Designing a minibinder against nucleoside 2-deoxyribosyltransferase: a walk through the substitutions

The target was a nucleoside 2-deoxyribosyltransferase from a marine sediment metagenome.

Target sequence: MRIYVAGKFGEKAAVRKVMKILTDAGHTITHDWTLEEKLPPDVVGRTAMLTQYAVDDTQGVLDADCYVGVFVKDLPYKGSYAELGVAVGSGKPVILIGVYANKCILSHHPLVIARYDSIKEFLRDQKLFRYAGEVRIKEVE

Starting binder sequence: MRPFLRFSRSFRRFFRRFFRFLPVLAERNPERFSRILSYLRQQAGRESPRDRRGADAFVRDVRRDIERRRRRRRRRQ

Predicted complex (target, then binder):
């Protein structure tokens, strides 16, 4: 599957760990925002880069088959919840990792198909993605 | 899932995203699976009454498959 992994900049290590778990299981990441460059100090350059990142991150969610959100620390998530809205609004299945994914009403949406308290629990439940990848469903035109 | 061919193109595209998860969810969390199916059925009904009827038939077939898998598992234990 093509997967978008959301999280906060302060959790890049946790996000990259989830990306590795998913790529090791044979999935692809639609957009790795953790590789985005530091913003320049000037307002014009910063605005231009933020515009590009907003387009790229949004497209990363829209290109995905599944949204995976990383909420493992008590942080003021903003972009991750906005991206969750894009995922839900575009009919994507949602997986939430971490106990702090409870401050947005959209985390209760029916499209949230799985929740895990930690990355460790998510890792133990890789069968959700392996089984989905091993099920052969004929496409119908 | 035999009745999949009876749905509109839009409904088949919407459901295709979930087909990878449906067998695992049905086995592991039947209540969440039921809520997801109810939501998907409602979205199909917004597109047409025919898709709503097709989704209802699909939900019944998936529930039968879950029961068959549950019985086979118990016999192996």
């Amino acid at each position: 599957m093509r997967i978008y992994v959301a999280g906060k900049f302060g959790e890049k290590a946790a996000v990259r760990k989830v990306m590795k778990i998913l790529t090791d299981a044979g999935h692809t990441i639609t957009h790795d925002w953790t590789l985005e460059e530091k913003l320049p100090p000037d307002v014009v350059g910063r605005t231009a880069m933020l515009t590009q990142y907003a387009v790229d991150d949004t497209q990363g969610v829209l290109d995905a088959d599944c949204y995976v959100g990383v909420f493992v620390k008590d942080l003021p998530y903003k972009g991750s919840y906005a991206e969750l809205g894009v995922a839900v609004g575009s009919g994507k299945p949602v997986i939430l990792i971490g106990v702090y994914a409870n401050k947005c009403i959209l985390s209760h949406h029916p499209l949230v198909i799985a929740r895990y308290d930690s990355i460790k629990e998510f890792l133990r439940d890789q069968k959700l993605f392996r089984y989905a990848g091993e099920v052969r469903i004929k496409e119908v035109e | 899932m035999r009745p999949f061919l009876r749905f509109s193109r839009s409904f088949r595209r919407f459901f295709r995203r979930f087909f990878r998860f449906l067998p695992v969810l049905a086995e592991r969390n039947p209540e969440r699976f039921s809520r997801i199916l109810s939501y998907l059925r409602q979205q199909a009904g917004r597109e047409s009454p025919r898709d709503r009827r097709g989704a209802d038939a699909f939900v019944r077939d998936v529930r039968r498959d879950i029961e068959r898998r549950r019985r086979r598992r118990r016999r192996r234990q």

Every structure here was predicted, and every verdict on binding was computed from those predicted structures; nothing was measured at the bench.

1. The first design carried I36V + Y39R, both in the binder's second helix. It was a poorer predicted binder than the starting design, so the start remained the incumbent. In the incumbent, the binder's I36 lay against I113 of the target, and its Y39 covered target residues H109, P110 and L111. The new complex was not predicted confidently enough to read contacts from it. A likely reason is that arginine gave up the aromatic ring that had covered this patch, though the trimmed side chain at 36 may have contributed.

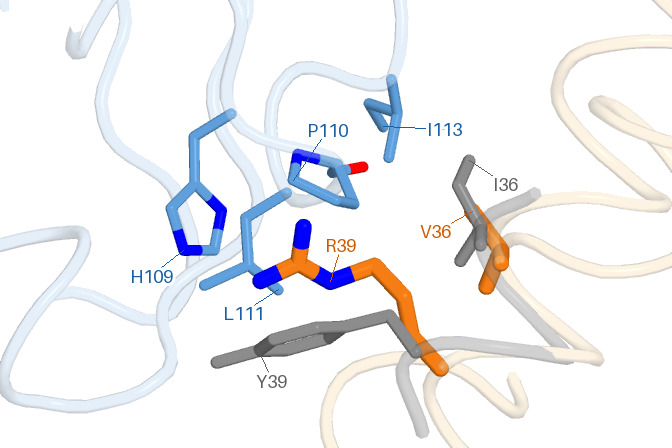
Close-up of Y39R and I36V laid onto the earlier design's pose, with target residues H109, P110, L111 and I113; the old side chains are gray, the new ones orange and the target's residues blue. In every panel, a dashed line is a polar contact in that particular model; the text goes by what most predictions agree on, which may be fewer bonds.

2. Next came F4S + R16S, one change in the binder's first strand and one in its first helix. Predicted affinity was about the same, and the incumbent stayed. Neither F4 nor R16 had held a steady contact with the target, and the serines added only a faint touch from S4 to the target's E141. Elsewhere, the binder's F21 lost its contact with the target's C66. With so little at stake at either position, a flat result is unsurprising.

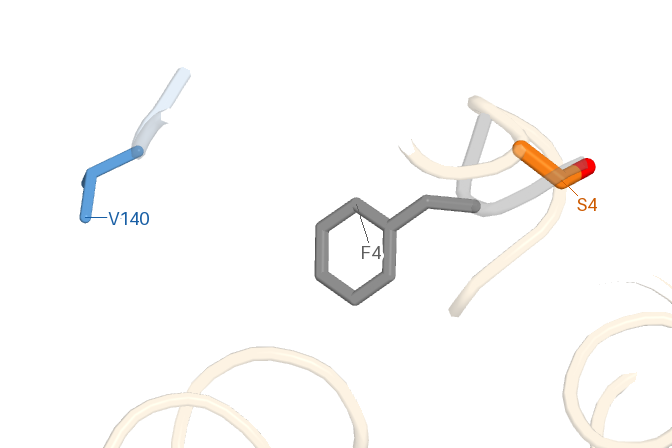
Close-up of F4S, with target residue V140.

3. R17Y + R69S put a tyrosine in the first helix and a serine in the third. This design ranked level with the incumbent in predicted binding, and was not carried forward. The binder's R17 had hydrogen-bonded to the backbone of the target's S90 while lying along K92, a neighbor of like charge. Y17 dropped both and rested on the target's D65 instead. Position 69 touched nothing before or after. Perhaps losing the hydrogen bond was offset by escaping the repulsion from K92.

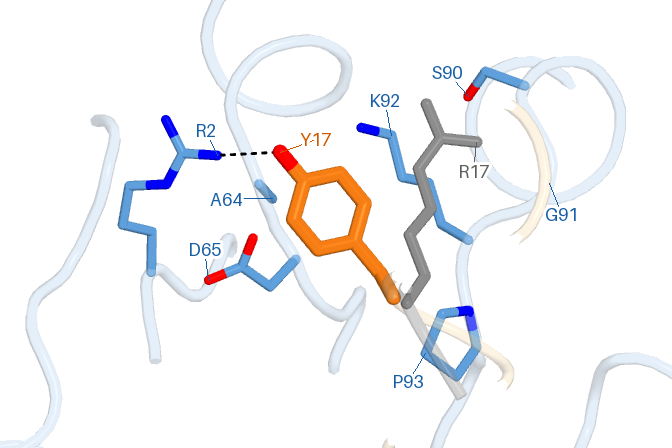
Close-up of R17Y, with target residues R2, A64, D65, S90, G91, K92 and P93.

4. F21N + R35K changed the first and second helices. The pair was expected to be a weaker binder, and the incumbent held. The binder's F21 had been one of its busiest residues, set among M1, C66, P93, I113 and L128 of the target, whereas R35 only brushed the target's P110. No reliable pose came out for the variant, so its new contacts are unknown. Asparagine is small and polar, probably a poor replacement for phenylalanine among greasy neighbors, but the two changes were never separated.

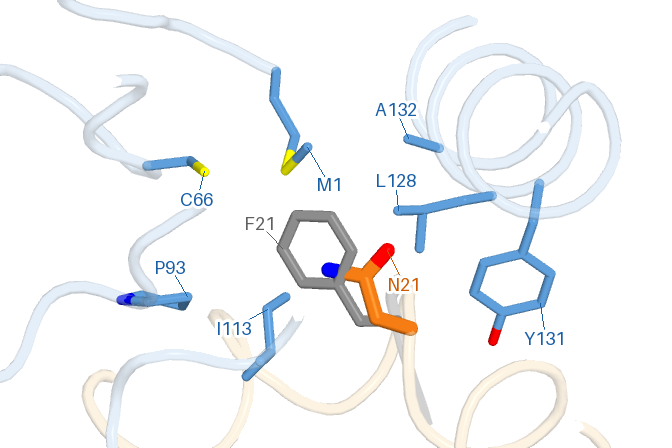
Close-up of F21N, with target residues M1, C66, P93, I113, L128, Y131 and A132.

5. P3V + G45A altered the binder's first strand and second helix. Predicted affinity was higher, and this design became the incumbent. Neither residue touched the target, before or after, although the whole pose shifted and F21 again lost its contact with the target's C66. The contacts therefore do not explain the gain. One possibility lies within the binder itself: valine suits a strand better than proline does, and alanine suits a helix better than glycine.

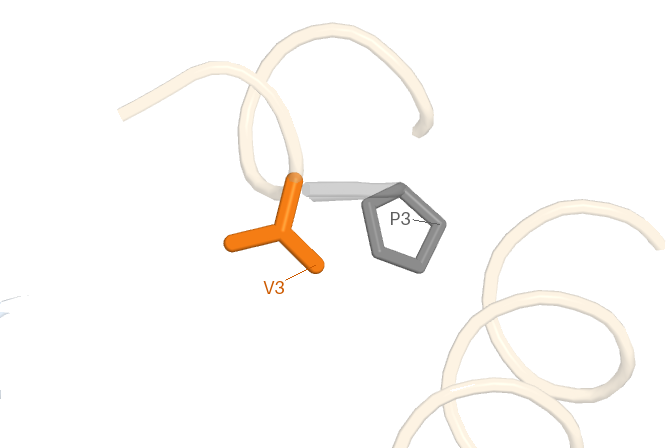
Close-up of P3V, where no target residue is close enough to be drawn.

6. F18T + R32I came next, in the first and second helices. It was a much poorer predicted binder, and the incumbent stayed. The binder's F18 had been lying against P93, L111 and I113 of the target, while R32 hydrogen-bonded to the backbone of V112 and rested on I113. The variant gave no pose firm enough to interpret. Threonine offers far less greasy surface than phenylalanine, and isoleucine cannot make a side-chain hydrogen bond, so either loss, or both, could lie behind the drop.

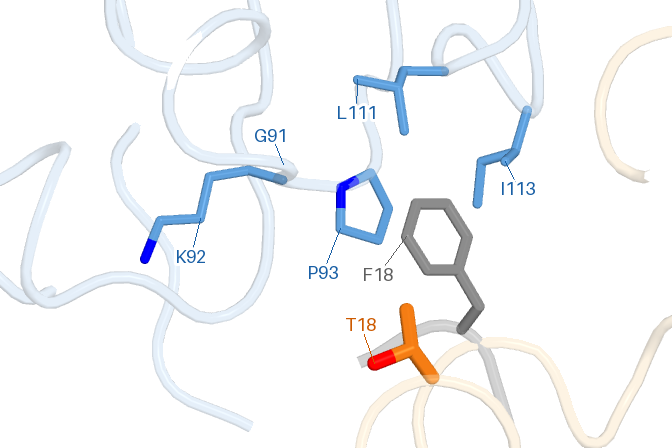
Close-up of F18T laid onto the earlier design's pose, with target residues G91, K92, P93, L111 and I113.

7. R28Y + Y39E followed. Predicted affinity decreased sharply, leaving the incumbent in place. The binder's R28 had formed a salt bridge with D125 of the target, and Y39 had again covered H109, P110 and L111. Once more the variant's pose was too uncertain to read. Tyrosine cannot replace the positive charge facing D125, and glutamate brings a charge but no ring to position 39. Which change hurt more is unknown.

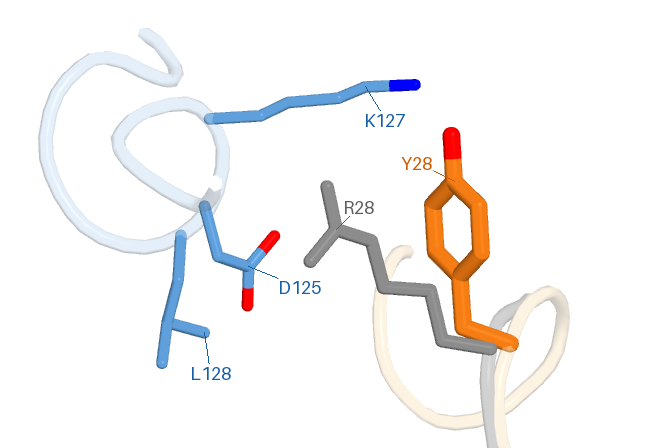
Close-up of R28Y laid onto the earlier design's pose, with target residues D125, K127 and L128.

8. F14L + F18M replaced two phenylalanines in the first helix. This design ranked far higher in predicted binding and became the new incumbent. The direct contacts hardly changed: L14 stayed against the target's G91, and M18 kept P93, L111 and I113. The pose did shift, bringing the binder's P23 and R73 against Y131 of the target. Both replacements remained greasy but gave up the rigid ring, which may have let the helix settle better. The contacts alone do not account for so large a gain.

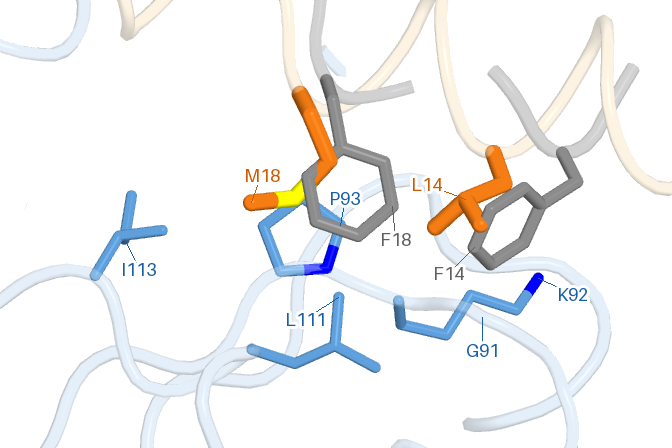
Close-up of F18M and F14L, with target residues G91, K92, P93, L111 and I113.

9. R12A + I36Y changed the first and second helices. It was a better predicted binder and took over as incumbent. A12 now rested on the target's E139, where R12 had touched nothing, and Y36 stayed on I113 as the isoleucine had. The larger change came with another shift in pose: the backbones of the binder's V3 and L5 hydrogen-bonded to the backbone of the target's R136, and F4 packed against that same residue. In exchange, M18 lost P93 and I113, and F21 lost L128. The new strand contacts probably outweighed those losses, though neither substitution can be credited alone.

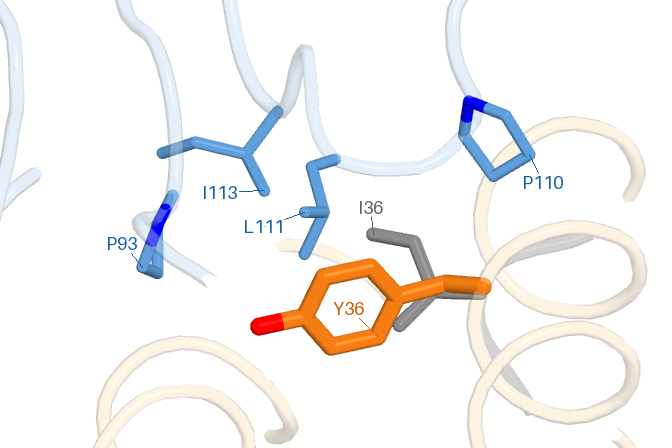
Close-up of I36Y, with target residues P93, P110, L111 and I113.

10. R17I + V24D altered two positions on the first helix. Predicted affinity was far lower, and the incumbent stayed. I17 kept the contact with the target's P93 but lost the hydrogen bond to the S90 backbone and the contact with K92. D24 left L128 and took up R130, with a salt bridge and a hydrogen bond to its backbone. The binder's F19 also lost E134, and R20 its hydrogen bond to the backbone of F129. Because R17Y had earlier lost the same S90 bond within a design that held level, the aspartate is a plausible culprit: a charge where a greasy side chain had faced L128.

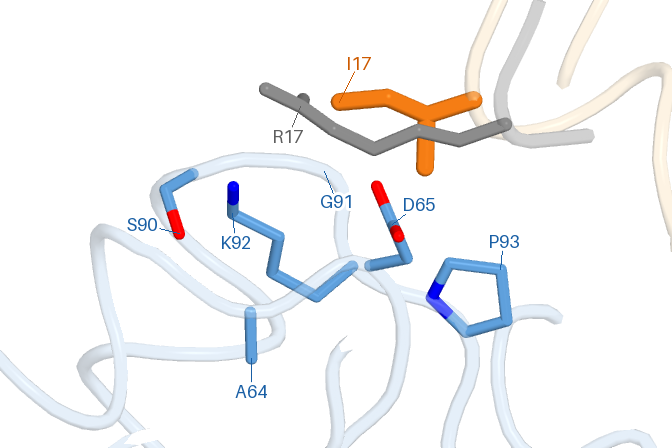
Close-up of R17I, with target residues A64, D65, S90, G91, K92 and P93.

11. Y36I + R50Q returned position 36 to isoleucine and changed the third helix. The design was expected to be a weaker binder, and the incumbent held. I36 still met the target's I113, but Q50 only grazed V140, where R50 had packed. The binder's E27 also lost its salt bridge with R130. There were gains too: R16 hydrogen-bonded to the backbone of I137, M18 regained P93 and F21 regained L128. They were evidently not enough. The result agrees with tyrosine's larger surface being useful at 36, without proving it.

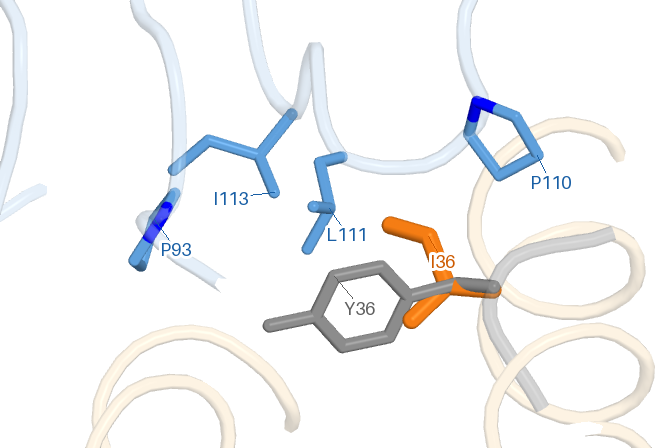
Close-up of Y36I, with target residues P93, P110, L111 and I113.

12. E27F + R28N removed two neighboring charges from the first helix. It ranked lower in predicted binding, so nothing was carried forward. The binder's E27 had been bridged to R130 of the target and R28 to D125; F27 and N28 held no steady contact at all. R20 also lost its hydrogen bond to the F129 backbone. Losing two opposite-charge pairs at once is the likely reason.

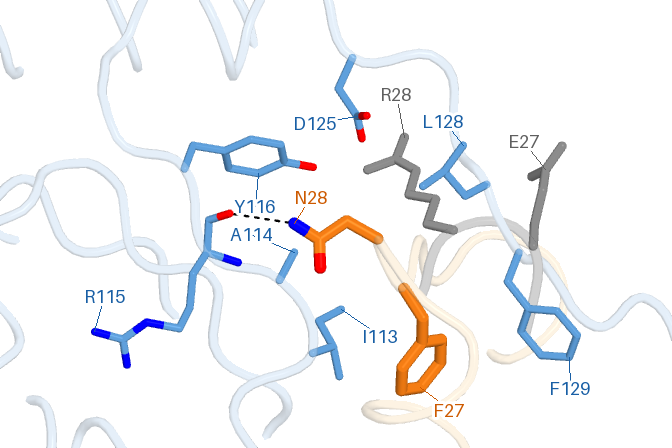
Close-up of R28N and E27F, the old binder laid onto the new pose, with target residues I113, A114, R115, Y116, D125, L128 and F129.

13. R20N + P23M sat one turn apart on the first helix. Predicted affinity fell steeply, and the incumbent remained. The binder's R20 had packed on M1 and F129 and hydrogen-bonded to the backbones of F129 and R130; N20 merely grazed L128 and Y131. P23 had rested on A132, and M23 found no steady partner. The pose moved, and the strand contacts of V3, F4 and L5 with the target's R136 disappeared. New contacts from L14 to P93, M18 to M1 and R32 to R115 did not compensate. Asparagine is probably too short to do arginine's work here.

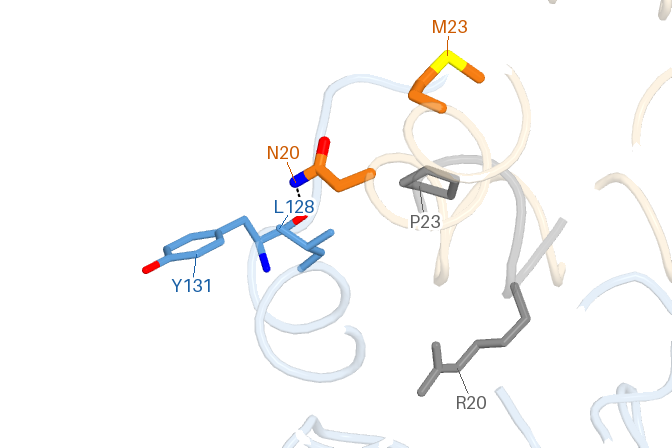
Close-up of R20N and P23M, the old binder laid onto the new pose, with target residues L128 and Y131.

14. L5I + L25M swapped greasy residues for greasy residues, in the first strand and first helix. Even so, it was a far poorer predicted binder, and the incumbent stayed. I5 kept its backbone hydrogen bonds to R136 and K138 of the target but lost the side-chain contact with V135. M25 stayed on I113, as L25 had. That single lost contact seems too small to explain such a large drop, so the cause remains open.

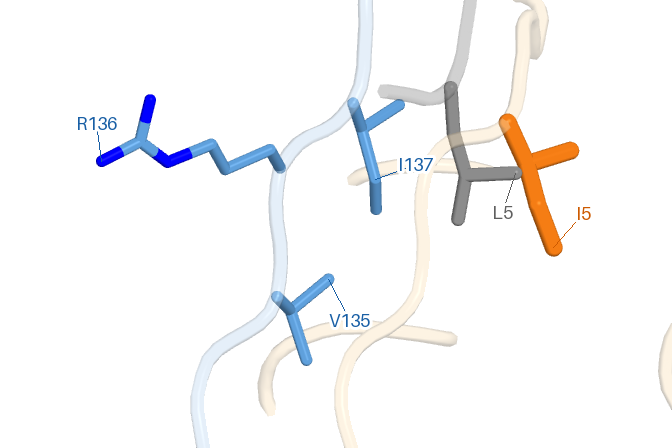
Close-up of L5I, with target residues V135, R136 and I137.

15. F4Y + F19Y gave two phenylalanines a hydroxyl each. Predicted affinity was essentially unchanged, and the incumbent was kept. Y4 still packed on the target's R136; Y19 kept V135 but let go of E134. The binder's E27 lost its salt bridge with R130. Both positions kept their aromatic ring, which may be why the change cost so little.

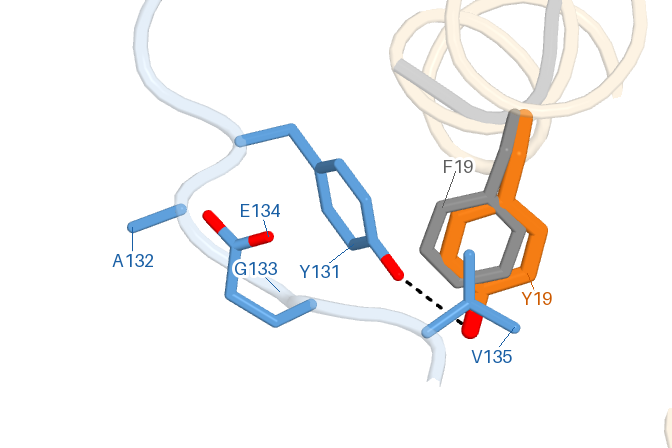
Close-up of F19Y, with target residues Y131, A132, G133, E134 and V135.

16. R6Q + F15L changed the first strand and the first helix. The design was expected to be a much weaker binder, and the incumbent held. Q6 removed a like-charge approach to the target's K138 and packed on V140, which looks harmless. L15 kept I137 but lost V135, and the binder's F7 lost I137 as well. R20 and E27 also dropped their contacts with F129 and R130, while R16 gained a hydrogen bond to the I137 backbone. Leucine's smaller surface at 15 is a reasonable suspect, but not an isolated one.

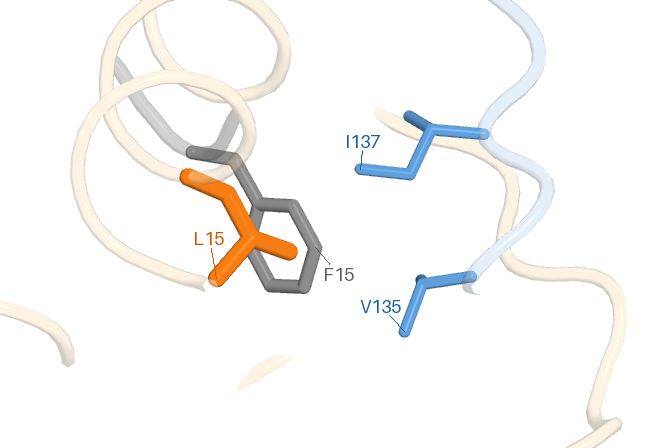
Close-up of F15L, with target residues V135 and I137.

17. E27D + R28Q returned to the charged pair on the first helix. It was a poorer predicted binder, and the incumbent was unchanged. D27 kept the salt bridge with the target's R130, but Q28 lost the one with D125 and only skimmed K127. R6 gained a contact with K138, and F19 one with A132. Since the bridge at 27 survived, the missing positive charge at 28 is the likelier cause.

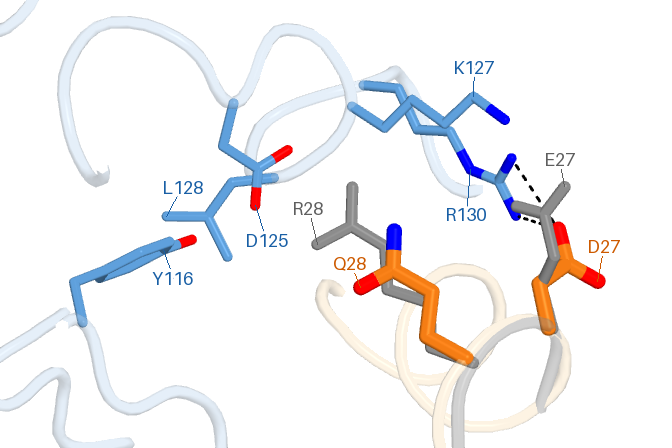
Close-up of R28Q and E27D, with target residues Y116, D125, K127, L128 and R130.

The overall best was therefore the ninth design, which combined P3V + G45A + F14L + F18M + R12A + I36Y. Its predicted affinity was far higher than that of the starting binder.

Final binder sequence: MRVFLRFSRSFARLFRRMFRFLPVLAERNPERFSRYLSYLRQQAARESPRDRRGADAFVRDVRRDIERRRRRRRRRQ

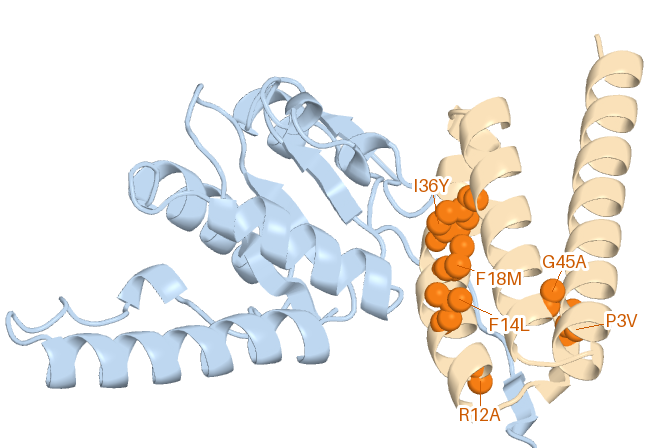
The whole final complex, with the target in pale blue, the binder in pale orange, and the side chains that differ from the start as orange spheres.

So what does this target seem to want? The predictions favor a greasy first helix against its M1, P93, L111, I113, L128 and F129. On the binder, F21, L25 and V24 serve that surface, and designs that put asparagine at 21 or aspartate at 24 ranked lower. Position 18 did well as methionine and badly as threonine, each time alongside another change. At 36, tyrosine appeared in a winning pair, and its reversal to isoleucine in a losing one. Y39 should probably stay aromatic over H109, P110 and L111, since both designs that put a charge there lost.

Charge matters at the rim. R28 opposite the target's D125 is the most consistent case: tyrosine, asparagine and glutamine all came with a drop. E27 suits R130, and R20, which reaches the backbones of F129 and R130, looks hard to shorten. R17 is more forgiving, as tyrosine was tolerated there.

Finally, the first strand should keep its backbone pairing with R136, K138 and V140, with F15 packed nearby on V135 and I137. The predictions advise against small or polar residues in the greasy patch, and against neutral ones facing D125. Most of these edits were tested in pairs, so each lesson is a lead to test singly, not a settled rule.